Q: The target is the Multi-ubiquitin domain-containing protein from Bradyrhizobium: MTSQAIEDTEKKPDDHGKDFVEVSIDGKPKSIHRGSYTLPDLKQALGVDASLDLDVIEKDGAFHTIGDNERTTVKEGEKFISHVKKGGSS

The starting minibinder is: SPPTPQELREIAEGYDIVEFIVESNVSRKNILDYVDLQPIMRKYRDQFVVRVDELLRAHAARAAAQ

A model of the two together, with the target as the first chain:
Amino acid sequence: MTSQAIEDTEKKPDDHGKDFVEVSIDGKPKSIHRGSYTLPDLKQALGVDASLDLDVIEKDGAFHTIGDNERTTVKEGEKFISHVKKGGSS
Amino acid sequence: SPPTPQELREIAEGYDIVEFIVESNVSRKNILDYVDLQPIMRKYRDQFVVRVDELLRAHAARAAAQ
């Protein structure tokens, strides 16, 4: 049958991508370093304004709003969304 | 008055976002709560509700065909 090959992908090997993963932010793909982030660093890496909330979509479809003291381990395929903060208790 | 060119871009981006959220298995209730937290989607809420319901119907139809 087809005999291709594992031609290896040297057409543009991703030299810097060994430590980079693809995530989604507001439905768009973005490549950022994998690893543990504080919330401010994660927003900066994703291009999210500091005044917004940042959620991660869990596998069951729930939104989890990332807390100020919560570290986030970024790995391939994470799904992030941003939104204005809820009005709170006013 | 009609959307400005910038608003049209934001609406188109919003359609992509809600499609992504529907495909991530988020419930209708949670999707609409999110729509209300996005200024452009809240401003054009009626058309976002229509789009979300179209996407949910298509999503459910795919699940039923399996």

A: Every structure, gain and loss described here is computed rather than measured.

Q: The first round edits the binder with L8I and E54R. Neither old residue has a steady hold on the target. What happens?

A: The modelled interface improves, and this becomes the incumbent. Neither new side chain makes a lasting contact either, so the contacts don't explain the gain.

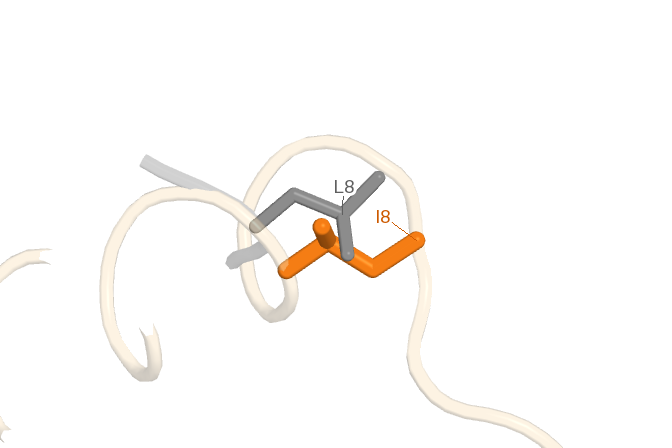
L8I, with no target residue near enough to draw; close-ups show old side chains gray, new ones orange and target residues blue. The close-ups each come from a single predicted structure, whose polar contacts are dashed; some don't hold up in repeat predictions, and the text doesn't count them.

Q: What about N25K and Q38A? In the binder's loops, N25 grazes target D60 and G61, while Q38 meets target H83 and hydrogen-bonds to the S82 backbone.

A: The variant is predicted to bind far worse and is dropped. K25 only brushes target G61, and A38 has no steady contact. Alanine may simply be too short, and its side chain cannot hydrogen-bond.

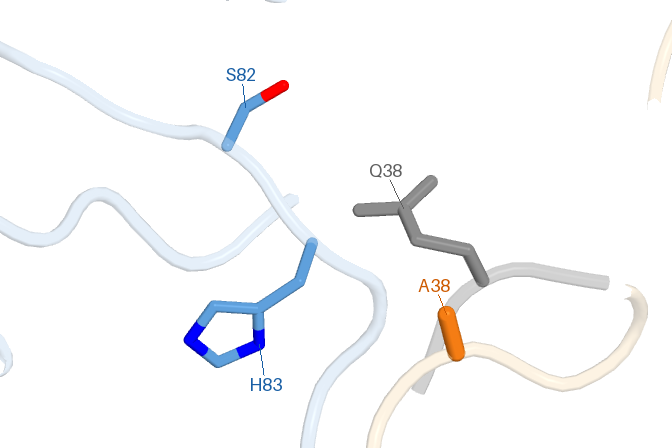
Q38A beside target S82 and H83.

Q: And V26T with L37M? Binder V26 rests on target I57, G61 and F63. Binder L37 lies against target H83 and K86 and shares a backbone hydrogen bond with V84.

A: The modelled interface deteriorates sharply, so the incumbent stays. T26 hydrogen-bonds to the target's G61 backbone but leaves I57, M37 keeps only H83, and binder N30 loses target F63. One new bond apparently cannot repay those losses.

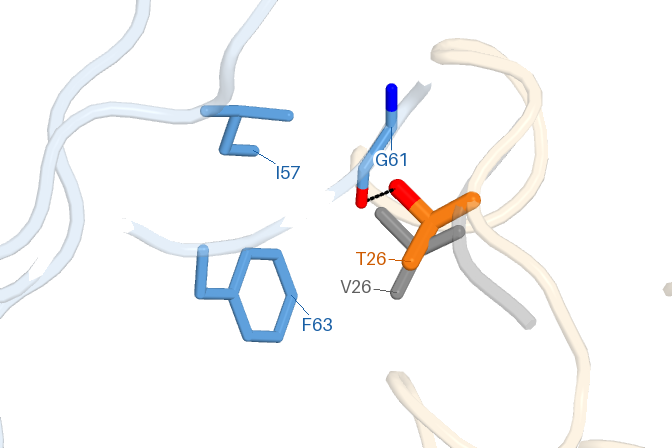
V26T with target I57, G61 and F63.

Q: Next come F20Y, I21V and Q38R. On the binder's first helix, F20 covers target S24, G27, K79 and I81, and I21 touches F63 and I81. Q38 contacts target S82 and H83.

A: This is predicted to bind much worse and is discarded. Y20 hydrogen-bonds to target S24, R38 adds a salt bridge with target D26, and binder Y34 bonds to the S82 backbone. Yet both Y20 and V21 lose target I81. That lost hydrophobic contact may matter, though no single edit can be blamed.

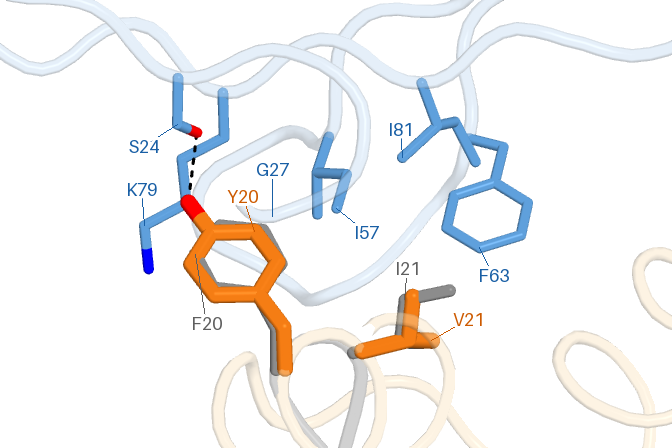
F20Y and I21V near target S24, G27, F63, K79 and I81.

Q: How do F20R and N30L fare? F20 spans that same patch, and N30, on the binder's second helix, leans on target F63.

A: Predicted binding is far worse, and neither edit is kept. No reliable bound arrangement emerges, so new contacts cannot be read. Trading a flat ring for a flexible, charged chain is a plausible cost.

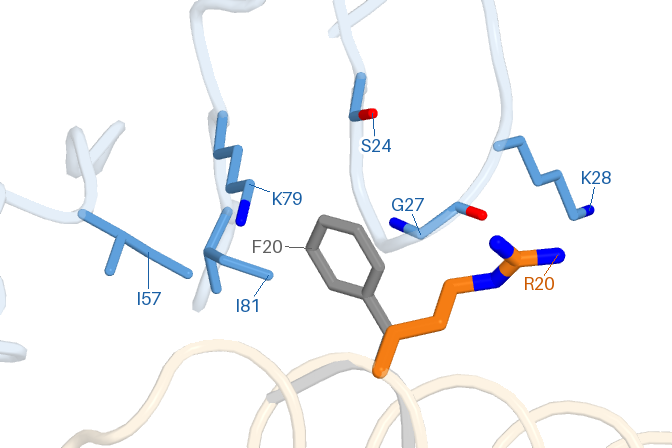
F20R laid onto the incumbent's pose, near target S24, G27, K79 and I81.

Q: What of F20Q with P39F? Besides the ring over target I81, this replaces a third-helix proline that touches target V84.

A: The modelled interface deteriorates badly, leaving the incumbent in place. The binder's placement becomes uncertain. Glutamine lacks the ring's broad face, and losing proline may loosen the start of the helix.

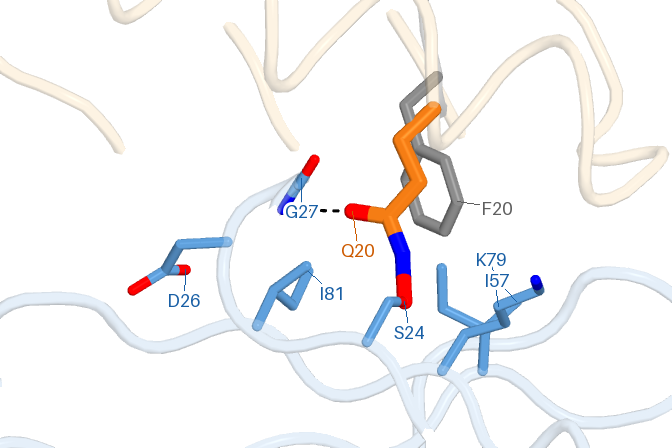
F20Q near target S24, G27, K79 and I81.

Q: Then L37I and P39I, where the old residues together contact target H83, V84 and K86?

A: The pair is rejected, being predicted to bind far worse. The model finds no convincing fit. Isoleucine branches close to the backbone, which may suit this turn between helices poorly.

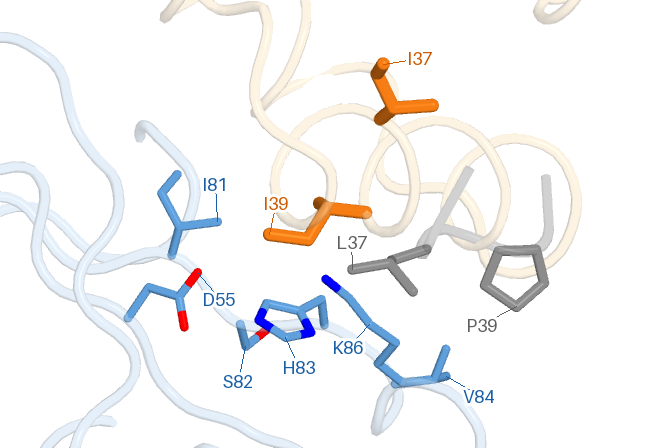
L37I and P39I laid onto the incumbent's pose, near target H83, V84 and K86.

Q: Take I17N and N30K. Binder I17, on the first helix, touches target D26, and N30 touches target F63.

A: Much worse binding is predicted, and the incumbent stands. Where the binder sits is unclear. Asparagine removes nonpolar surface and lysine adds length and charge, so either could be responsible.

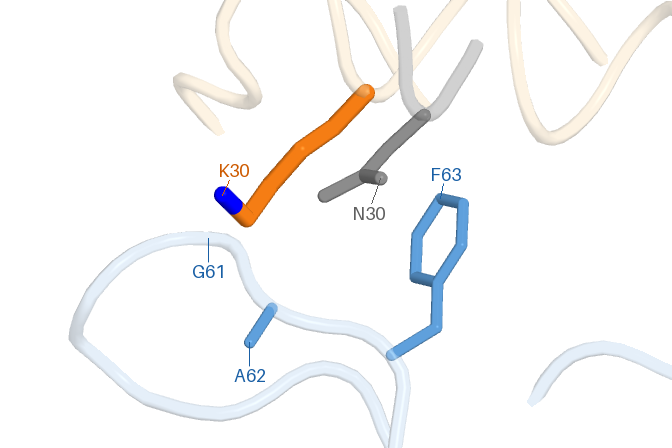
N30K beside target G61, A62 and F63.

Q: What if F20N joins L37I, replacing the ring over target G27 and I81 and the leucine against H83 and K86?

A: Again the modelled interface deteriorates steeply, and the edits are set aside. No dependable complex is predicted. Asparagine probably covers too little of the ring's patch, although L37I is also suspect.

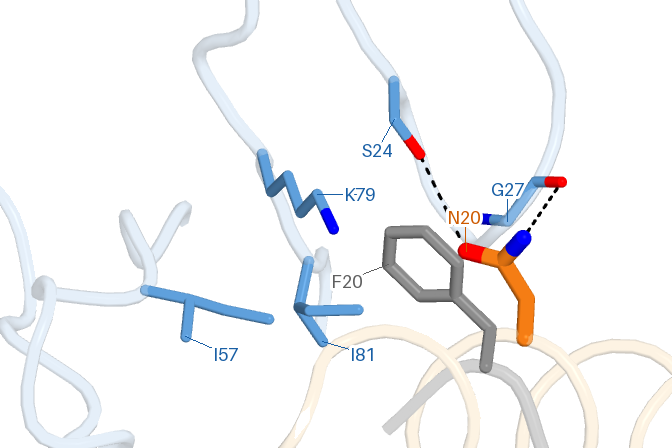
F20N near target S24, G27, K79 and I81.

Q: How about I21L, Q38E and R42K? I21 touches target F63 and I81, Q38 contacts target S82 and H83, and R42, on the third helix, has no steady partner.

A: This design is predicted to bind better and takes over as incumbent. L21 keeps target F63 but not I81. E38 stays against H83 and hydrogen-bonds to the V84 backbone, while K42 remains unengaged. Binder Y34 gains target H83 and a bond to the S82 backbone, and F20 reaches target I57. Fuller engagement of the target's strand may explain the gain, but the credit belongs to the set.

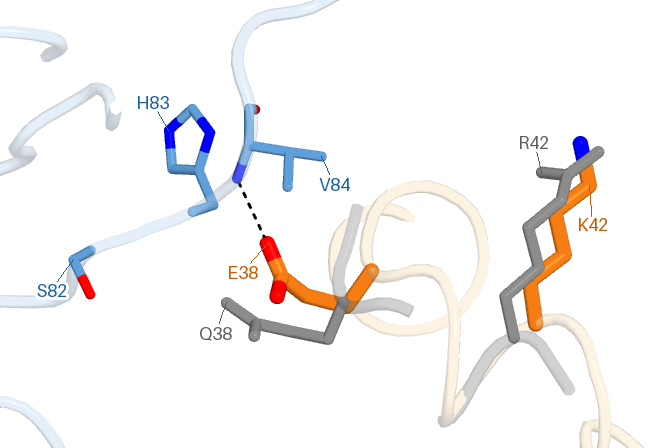
Q38E and R42K with target S82, H83 and V84.

Q: Now V26Y and P39S. Binder V26 sits on target G61 and F63, and P39 on target V84.

A: Predicted binding gets far worse, so neither carries forward. The binder has no trustworthy placement. Tyrosine may be too bulky for valine's niche, and serine gives up proline's rigidity.

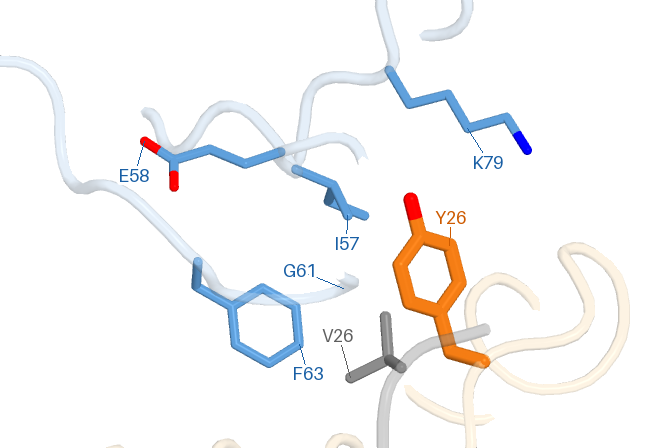
V26Y near target I57, G61 and F63.

Q: And S24W with N30V? The binder's S24 touches target I57 and hydrogen-bonds to K79, while N30 meets target F63.

A: A large deterioration of the modelled interface rules them out. W24 lies against K79 without the hydrogen bond, and V30 keeps F63. Target I57 gains binder V26 but loses positions 20 and 24, suggesting that tryptophan crowds this spot.

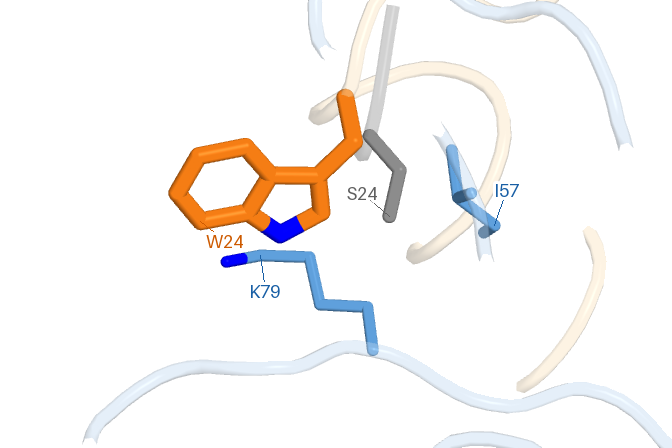
Binder S24W beside target I57 and K79.

Q: What about E10N and M41I, on the binder's first and third helices? Neither old residue steadily touches the target.

A: They are predicted to bind much worse and are dropped. The new residues also lack steady contacts, but binder F20 loses target I81 and Y34 loses its bond to S82, while V26 gains I57. The effect seems indirect, perhaps through shifted helices.

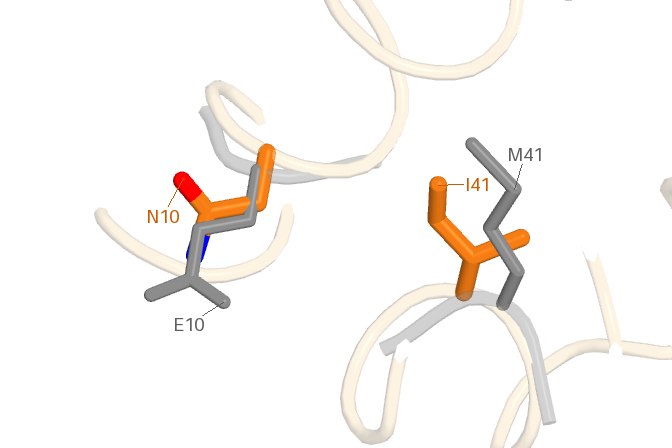
E10N and M41I, with no target residue near enough to draw.

Q: Next, E38L and D46N. E38 touches target H83 and bonds to the V84 backbone; D46, on the fourth helix, has no steady contact.

A: The modelled interface deteriorates greatly, and the incumbent holds. L38 keeps H83 but loses the hydrogen bond, N46 stays unengaged, and binder S24 leaves target I57. Nonpolar contact alone may be insufficient at position 38.

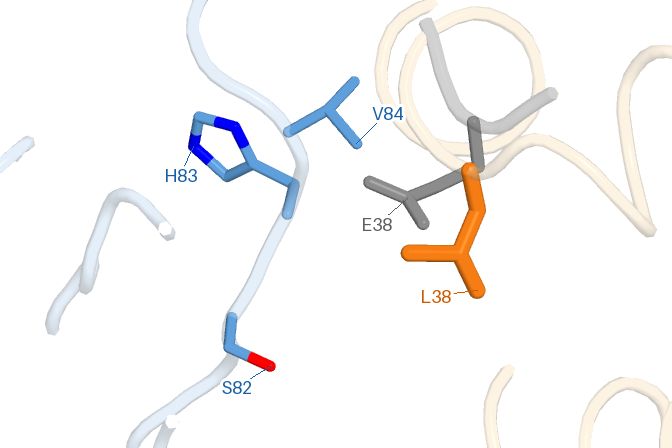
E38L with target S82, H83 and V84.

Q: What do L21V and N30W do? Both old residues rest on target F63.

A: Binding is predicted to be far worse, so both are discarded. No credible docking emerges. Shrinking one side chain while greatly enlarging the other may spoil the fit around F63.

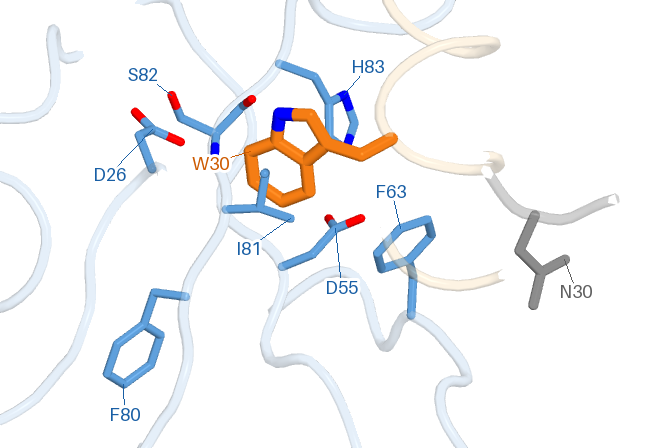
N30W laid onto the incumbent's pose, with target residues including F63, I81 and H83.

Q: And I17Y with N25S? I17 touches target D26, and N25 skims target D60 and G61.

A: The incumbent survives, as the variant is predicted to bind much worse. Its position on the target is unresolved. Tyrosine may crowd target D26, but that is conjecture.

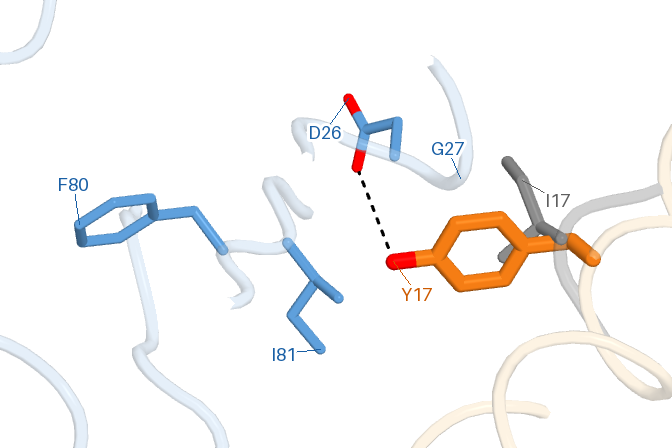
I17Y near target D26, G27, F80 and I81.

Q: Consider F20Y and N30D. F20 now covers target S24, G27, I57, K79 and I81, and N30 touches target F63.

A: The modelled interface improves, giving a new incumbent. Y20 retains all those contacts, adds target D26 and F80, and hydrogen-bonds to the backbones of target S24 and F80. D30 keeps F63, though binder S24 loses its bond to K79. The hydroxyl probably anchors the ring. F20Y also appeared in a losing variant, where it lost I81, so its value seems to depend on the accompanying residues.

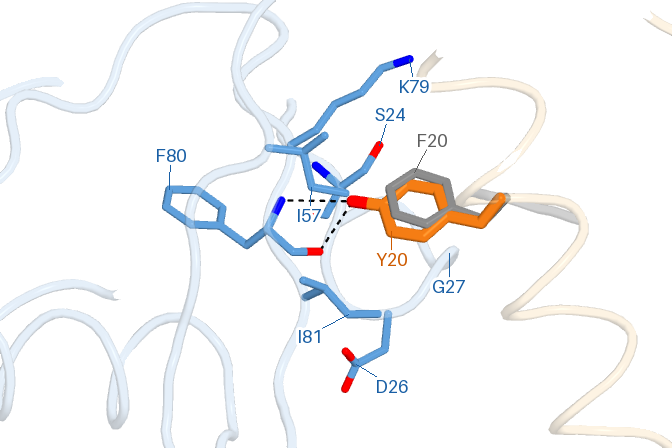
F20Y with target S24, D26, G27, I57, K79, F80 and I81.

Q: What about Y20N, L21F and E38D? Y20 fills that patch, L21 touches target F63 and I81, and E38 contacts target H83 and V84.

A: Far worse binding is predicted, and none is kept. The model cannot place the binder with confidence. Asparagine removes the ring, phenylalanine adds bulk, and aspartate may fall short of the V84 backbone.

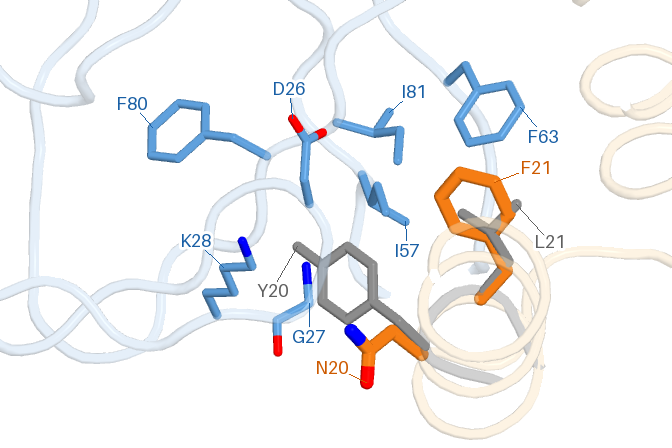
Y20N and L21F laid onto the incumbent's pose, near target G27, I57, F63, F80 and I81.

Q: Which design is best overall?

A: The incumbent carrying L8I, F20Y, I21L, N30D, Q38E, R42K and E54R. It has a confidently modelled interface and is predicted to bind far better than the start: SPPTPQEIREIAEGYDIVEYLVESNVSRKDILDYVDLEPIMKKYRDQFVVRVDRLLRAHAARAAAQ

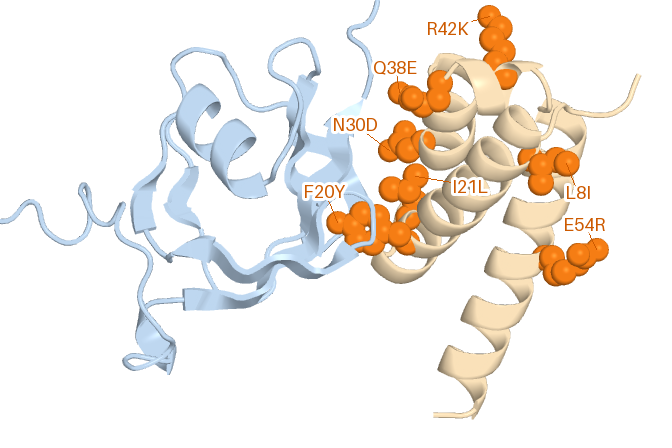
The final complex, target pale blue and binder pale orange, with side chains that differ from the start as orange spheres.

Q: What does this target want from a binder?

A: The predictions favor an aromatic ring at binder position 20, with tyrosine able to cover target I57 and I81 while bonding to the target's backbone. Around target F63, they favor leucine at 21, valine at 26 and a compact polar residue at 30. Small serine suits position 24, beside target I57. Along the target's stretch from I81 to K86, binder Y34, L37 and E38 supply close packing and hydrogen bonds to exposed backbone.

They disfavor losing the ring at 20, adding bulk at 24, 26 or 30, shortening 21 or 38, and replacing I17, L37 or P39. Since the edits always come in groups, these preferences are inferences. Extra polar bonds need not compensate for lost packing, and even positions away from the target can shift the modelled fit.